The binder covered a mixed surface on an ASCH domain-containing protein from Corynebacterium, where helices and loops placed aromatic and aliphatic side chains among many acidic ones. The binder was a 65-residue miniprotein that met this surface with a pair of helices, the first making most of the contacts.

Target sequence: MPNLSIGEYAFPGPLRDQLVAAIVAGEKTSTSSLVAEYVDSPLPKIGDREIVVDSNNQHVCITCVTNVSVVQFANVPLSHALAEGEGFRTVADWAAEHRDFWQSREFQESLPQPISITDHTEVVCVSFVVSHIF

Starting binder sequence: EEEKAQLRRLLRRLAKQQRDFRRWVKRELNKAGNEEEREKWERMYEAIEAVFQRAISRYLEELRQ

A model of the two together, with the target as the first chain:
């Protein structure tokens, strides 16, 4: 009954090391995705766990989902944007970056069907904590 | 069907990694104190973007079969 997934952030190297450090330090405690991404799989749920690996694929920590909310794009709260750990200071900054990403060709072509990113687009806001450090 | 779902998840992960990289480079370019430093970041951006583009294109082709 293994149910831990592997969390690979970015490519190995300085960026992965920065993102992993932010998770371990508690600076990054949320992430965002779209409901449209989950056509073929269930949404994340409270209690889901992930093993975070470093640039040498060594286990660094385990995260555990503590909250999952589906909100419209226009209603993403500031607290979620701040918790992304990416330096967002306002919801407007968060929204601009995520609109650019979710409208990108690379992201859109990864979906079963293309979608429009509007104020009503459903965003999956996931909160997590570090539950174990190796 | 399940293979395609798996490919889409891989593509979304790769697209997110690319977005994280682009954002990181943009921040580092804003910090650059001289032209030589900016050129270093721009060369790294181009090289790694090429890697992302090749990987994404390969998986998209596989997905479309």
């Amino acid at each position: 009954m293994p149910n831990l997934s592997i969390g690979e952030y970015a490519f190995p190297g300085p960026l992965r090391d920065q993102l992993v450090a932010a998770i371990v330090a508690g600076e990054k405690t949320s992430t965002s995705s779209l409901v449209a991404e989950y056509v073929d799989s269930p949404l994340p749920k409270i209690g889901d766990r992930e093993i975070v690996v470093d640039s040498n694929n060594q286990h660094v920590c385990i995260t555990c989902v503590t909250n999952v909310s589906v909100v419209q794009f226009a209603n993403v709260p500031l607290s979620h944007a701040l918790a992304e750990g990416e330096g967002f200071r306002t919801v407007a900054d968060w929204a601009a970056e995520h609109r650019d990403f979710w409208q990108s060709r690379e992201f859109q072509e990864s979906l079963p069907q293309p979608i429009s990113i509007t104020d009503h687009t459903e965003v999956v806001c996931v909160s997590f904590v570090v539950s174990h450090i190796f | 069907e399940e293979e395609k779902a798996q490919l889409r998840r891989l593509l979304r992960r790769l697209a997110k990694q690319q977005r994280d990289f682009r954002r990181w480079v943009k921040r580092e370019l804003n910090k650059a104190g001289n032209e030589e430093e900016r050129e270093k970041w721009e060369r790294m951006y181009e090289a790694i973007e090429a890697v992302f583009q090749r990987a994404i294109s390969r998986y998209l082709e596989e997905l479309r079969q």

All structures and effects described here came from computation, and none was measured experimentally. Each step applied mutations to the current lead, initially the starting binder, and was judged against it.

The first step, R to K at position 12 with R to Y at position 22, was expected to hurt badly. Binder R12 had formed a salt bridge with target E37, hydrogen-bonded to the backbone of E37 and S110, and rested against F107, while binder R22 had paired with target E106. The mutant could not be placed reliably on the target, so neither new side chain could be interpreted.

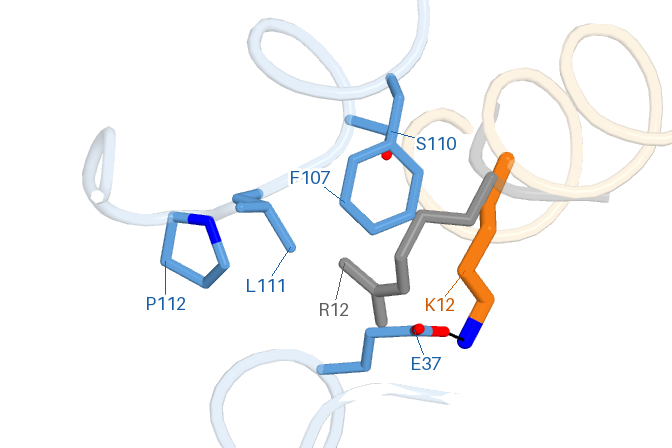
R to K at binder position 12 near target E37, F107 and S110, with the old side chain in gray, the new one in orange and target residues in blue. These views use one predicted model apiece and draw its polar contacts as dashes; the text follows the consensus of the predictions, so the two can differ.

R to D at position 19, in the first helix, was expected to make little difference. The salt bridge to target E86 disappeared and the aspartate sat near the like charge of target D100, though it still touched F101. Binder K16 also reached F101, while binder R23 lost contacts with target E86 and F88. The contacts did not explain why this charge reversal was tolerated.

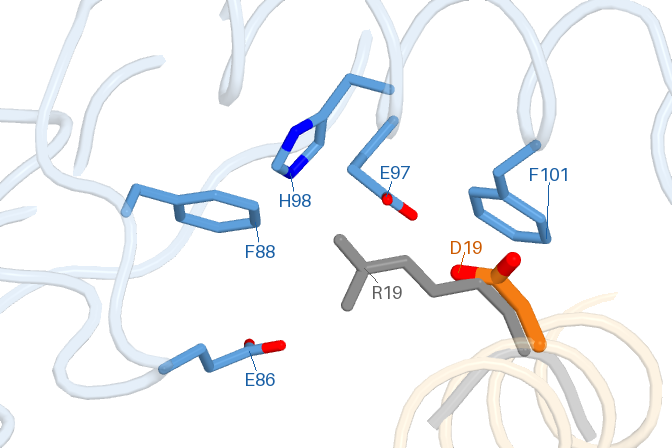
R to D at position 19, with target E86, E97 and F101.

Combining R to M at position 19 with D to N at position 20 was expected to hurt. Methionine stayed against target F101 but could not form the salt bridge to E86. Asparagine removed a negative charge from beside that same glutamate, which looked favorable, yet the pair fell short and neither mutation could be blamed individually.

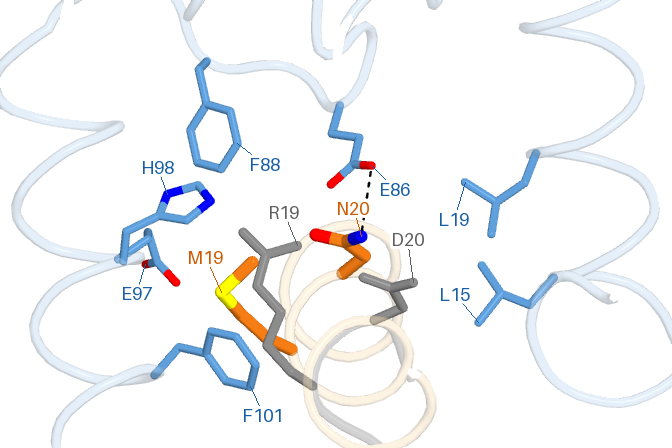
R to M at position 19 and D to N at position 20, with target L19, E86 and F101.

A to I at position 15, together with M to Y at position 44, was expected to help. Isoleucine lay against target F101 and E106, as alanine had, and its larger hydrophobic side chain plausibly filled that space better. Position 44, in the second helix, had no consistent target contact before or after, although an indirect contribution remained possible. Both mutations entered the current lead.

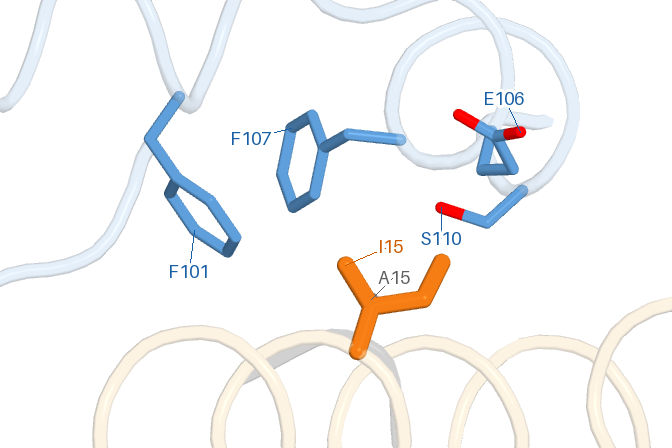
A to I at position 15, with target F101, E106 and F107.

On that background, D to M at position 20 was expected to help as well. The aspartate had sat close to the like charge of target E86, whereas methionine leaned on both E86 and target L19. Relief of repulsion and added nonpolar contact probably explained the gain. Elsewhere, binder K16 gained a hydrogen bond to target T31 and binder R19 a salt bridge to E97, while binder W24 lost its hydrogen bond to target Q18. M20 was kept.

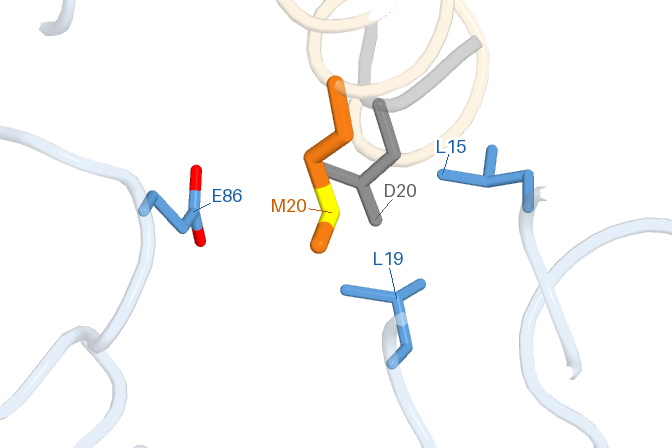
D to M at position 20, with target L15, L19 and E86.

Next came R to N at position 12, which was expected to hurt. Asparagine still hydrogen-bonded to target E37 and S110 and touched F107, but the salt bridge and arginine's bonds to the backbone there were gone. Since this mutation stood alone, it suggested that a short, neutral polar group could not replace arginine's reach and charge.

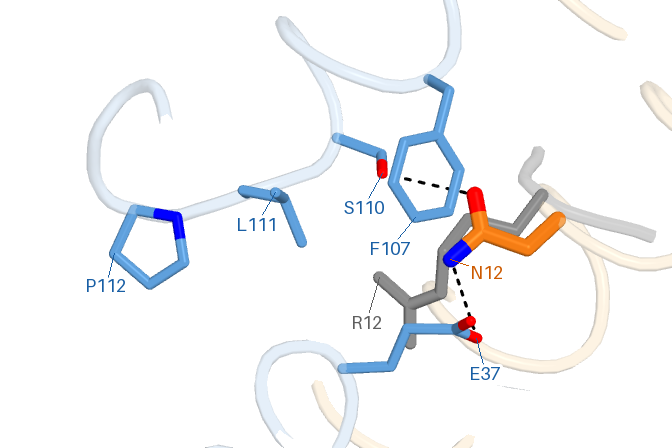
R to N at position 12, with target E37, F107 and S110.

R to N at position 19 with R to K at position 23 was expected to hurt severely. In the current lead, binder R19 paired with target E97 and D100, but asparagine retained only the contact with F101. Lysine at 23 formed salt bridges with target E86 and E97, yet no longer lay against F88. Arginine's flat guanidinium group may have suited that ring better, though the paired mutations left this uncertain.

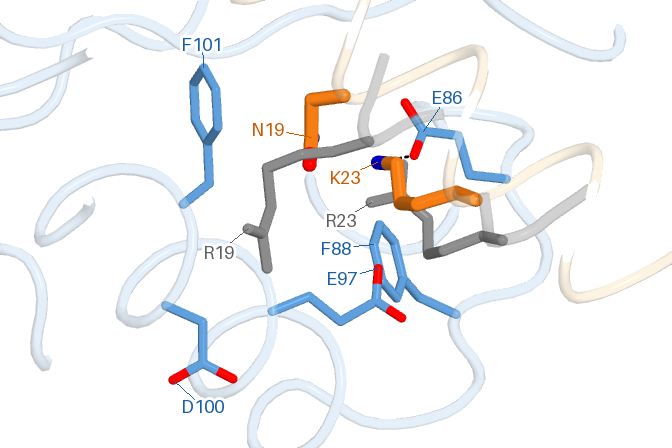
R to N at position 19 and R to K at position 23, with target E86, F88, E97 and F101.

The pairing of R to A at position 12 and L to F at position 14 was expected to hurt. Alanine touched only target F107, giving up the polar network around E37 and S110, and binder K16 lost its hydrogen bonds to target T31 and S32. Phenylalanine met target F11 just as leucine had. The missing arginine was the likelier cause, given the earlier asparagine result.

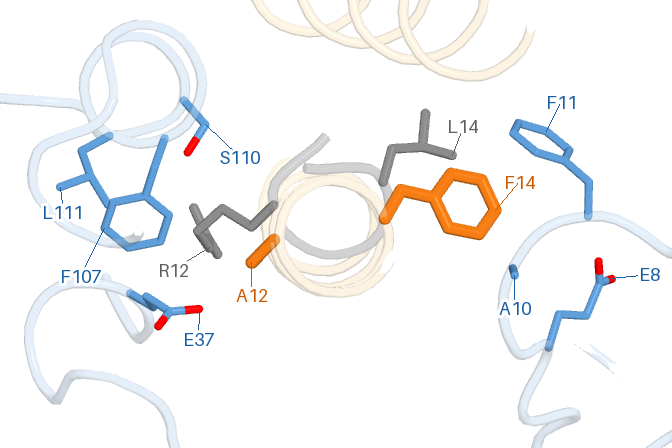
R to A at position 12 and L to F at position 14, with target F11, E37, F107 and S110.

R to N at position 8 and R to M at position 19 were together expected to hurt. Binder R8, early in the first helix, had spanned target S110 and P112, and the shorter asparagine reached only S110. Methionine touched target E97 and F101 but made no salt bridges. Either loss could have contributed.

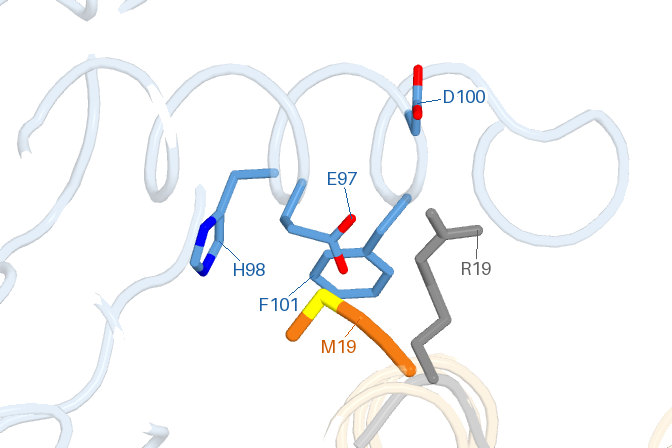
R to M at position 19, with target E97, D100 and F101.

When R to F at position 8 accompanied R to K at position 12, the result was expected to hurt greatly. No dependable model of the complex emerged, leaving the fate of the contacts with target E37, S110 and P112 unknown. K12 had now appeared in this situation with different partners, which hinted that positive charge alone was insufficient there, although lysine was never tested by itself.

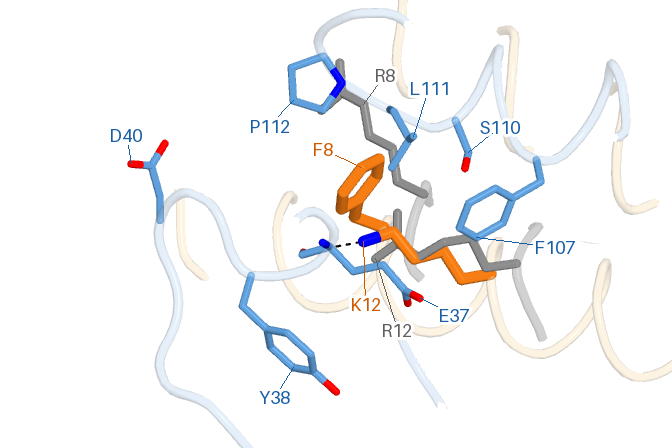
R to F at position 8 and R to K at position 12, with target E37, S110 and P112.

R to H at position 19 was expected neither to help nor to hurt appreciably. Histidine remained against target F101 without the salt bridges to E97 and D100, suggesting that those bridges added little in this background.

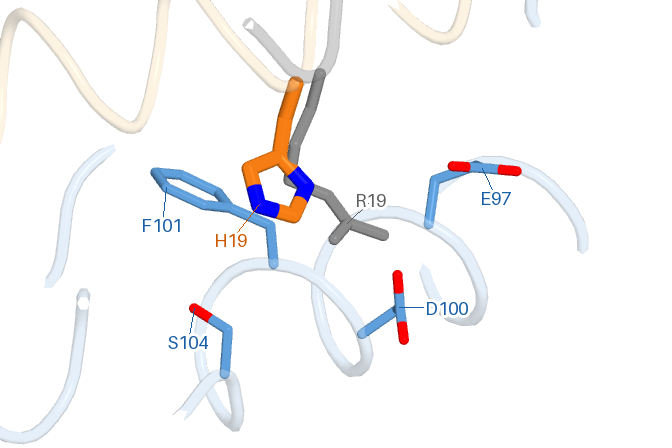
R to H at position 19, with target E97, D100 and F101.

F to V at position 21 with W to Y at position 24 was expected to leave matters much as they were. Valine still touched target L15. Tyrosine gave up tryptophan's contacts with target P14 and L15 but lay against Q18 and hydrogen-bonded to it, perhaps an even trade. Neither mutation was kept.

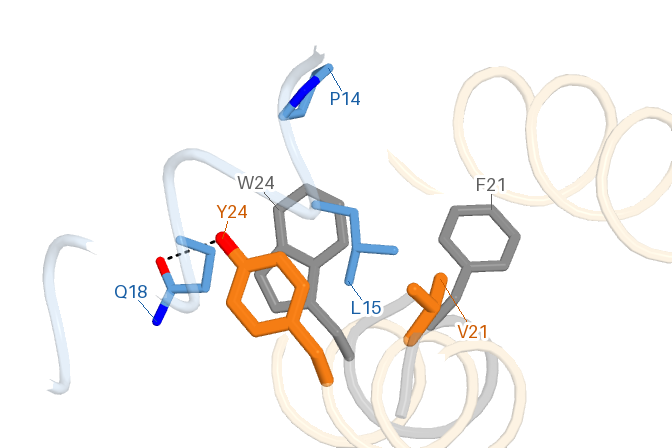
F to V at position 21 and W to Y at position 24, with target P14, L15 and Q18.

For R to Q at position 19, little change was expected. Like histidine, glutamine preserved the contact with target F101 and dropped the pairing with E97 and D100. The current lead retained its arginine.

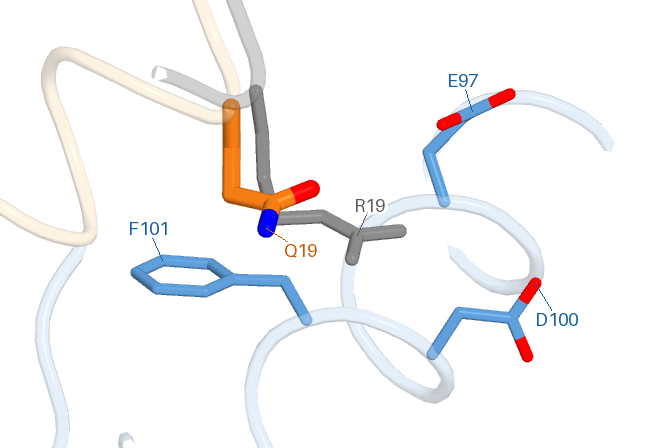
R to Q at position 19, with target E97, D100 and F101.

E to K at position 28, made with F to Y at position 52, was expected to help. Lysine only grazed target Q18, where glutamate had made no lasting contact, and tyrosine, in the second helix, sat against target F11 as phenylalanine had. Binder W24 regained its hydrogen bond to Q18. Swapping a negative charge for a positive one may have suited this acidic target, but the contacts did not establish which mutation mattered. Both were carried forward.

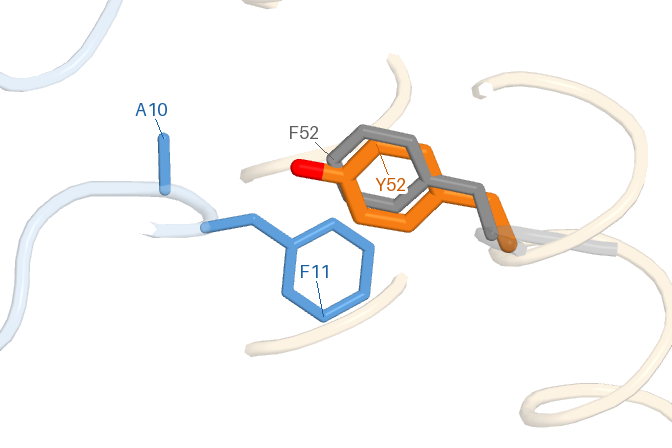
F to Y at position 52, with target A10 and F11.

R to D at position 19, this time with F to L at position 21, was expected to hurt. Leucine preserved the contact with target L15. Binder R19 had been bridging target E86 and E97 in the current lead, and aspartate kept only F101. Binder R23 also shifted, gaining a salt bridge to E86 but losing the one to D93 and its hydrogen bonds to the backbone of E86 and G87.

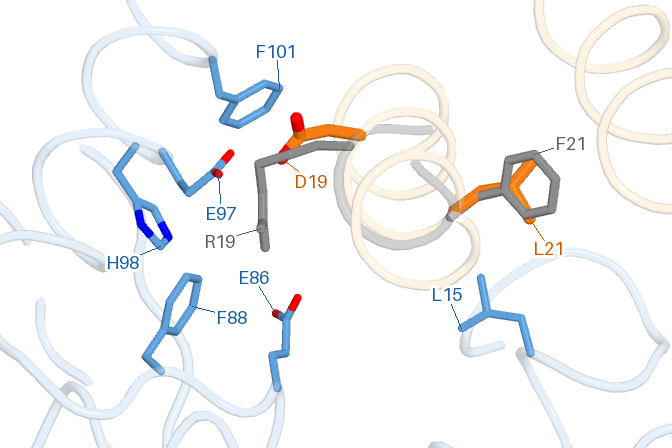
R to D at position 19 and F to L at position 21, with target L15, E86, E97 and F101.

Tried alone on the current lead, R to Q at position 19 was now expected to hurt. Glutamine again touched only target F101, and binder R23 rearranged just as in the preceding step. The same mutation had been neutral earlier, so the value of R19 seemed to depend on its surroundings, possibly because it now helped R23 stay engaged with target D93 and the E86–G87 loop.

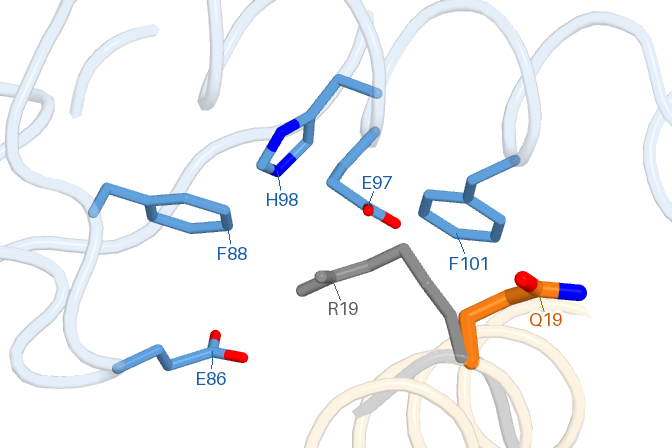
R to Q at position 19, with target E86, F88, E97 and F101.

W to F at position 24 with L to M at position 60 was expected to have no clear effect. Phenylalanine covered target P14, L15 and Q18, though it could not donate tryptophan's hydrogen bond. Methionine, in the second helix, lay along target E106 and E109 as leucine had. Similar nonpolar coverage apparently sufficed, and the current lead stood.

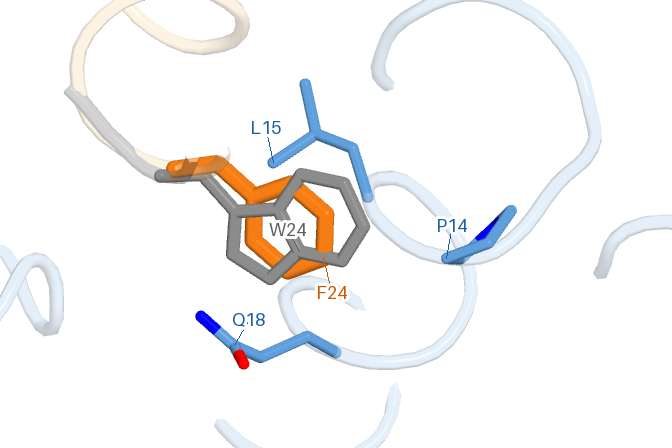
W to F at position 24, with target P14, L15 and Q18.

R to K at position 13 was expected to be roughly neutral. In the current lead this arginine had no persistent target contact, and lysine merely brushed target I6 and E8. With the charge conserved, there was probably little to gain or lose.

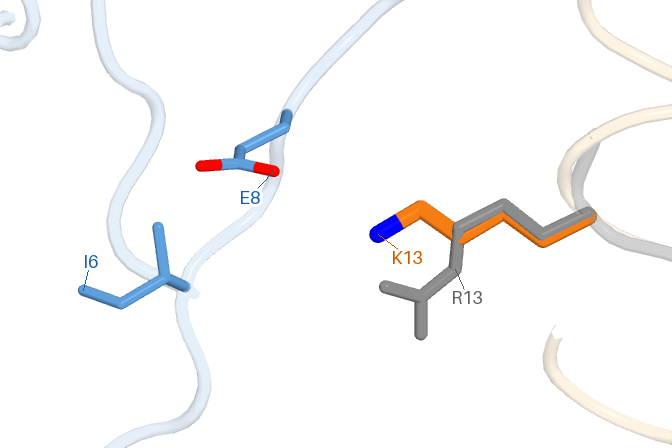
R to K at position 13, with target I6 and E8.

The best design overall therefore carried I15, M20, K28, Y44 and Y52. Together these were expected to help greatly relative to the start, and the interface was predicted with confidence.

Final binder sequence: EEEKAQLRRLLRRLIKQQRMFRRWVKRKLNKAGNEEEREKWERYYEAIEAVYQRAISRYLEELRQ

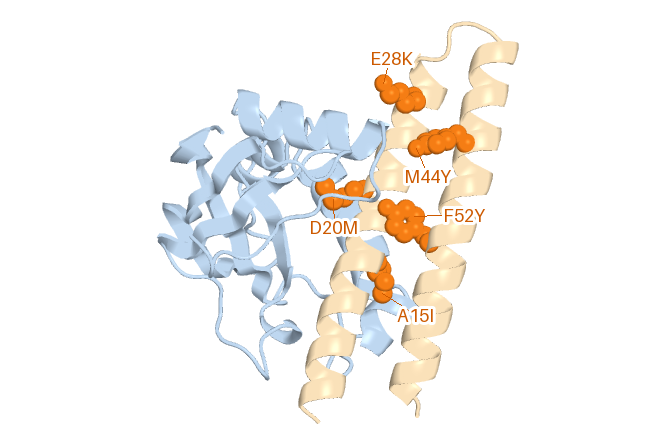
The final complex, with the target in pale blue, the binder in pale orange and side chains that differ from the start as orange spheres.

For this target, the predictions favored a helix presenting arginines to the acidic patches, with nonpolar side chains between them. Binder R12 had the clearest support, joining target E37, F107 and the S110 backbone, and every design that replaced it fared worse. Binder R23 engaged target F88, D93 and E97, and R8 lay along S110 and P112, though neither was tested alone. Position 19 touched target F101 in every variant and favored arginine in the final background.

Among the nonpolar positions, the predictions favored methionine at 20 against target L19 and E86, the only gain traced to a single mutation. Isoleucine at 15, against target F101, E106 and F107, came with a partner mutation, as did tyrosine at 52 beside target F11. Position 24 accepted different aromatic rings near target Q18, and positions 13, 21 and 60 tolerated some substitution. The predictions argued against an acidic residue at 20 beside target E86, against shortening R12, and against assuming that lysine could stand in for a well-engaged arginine.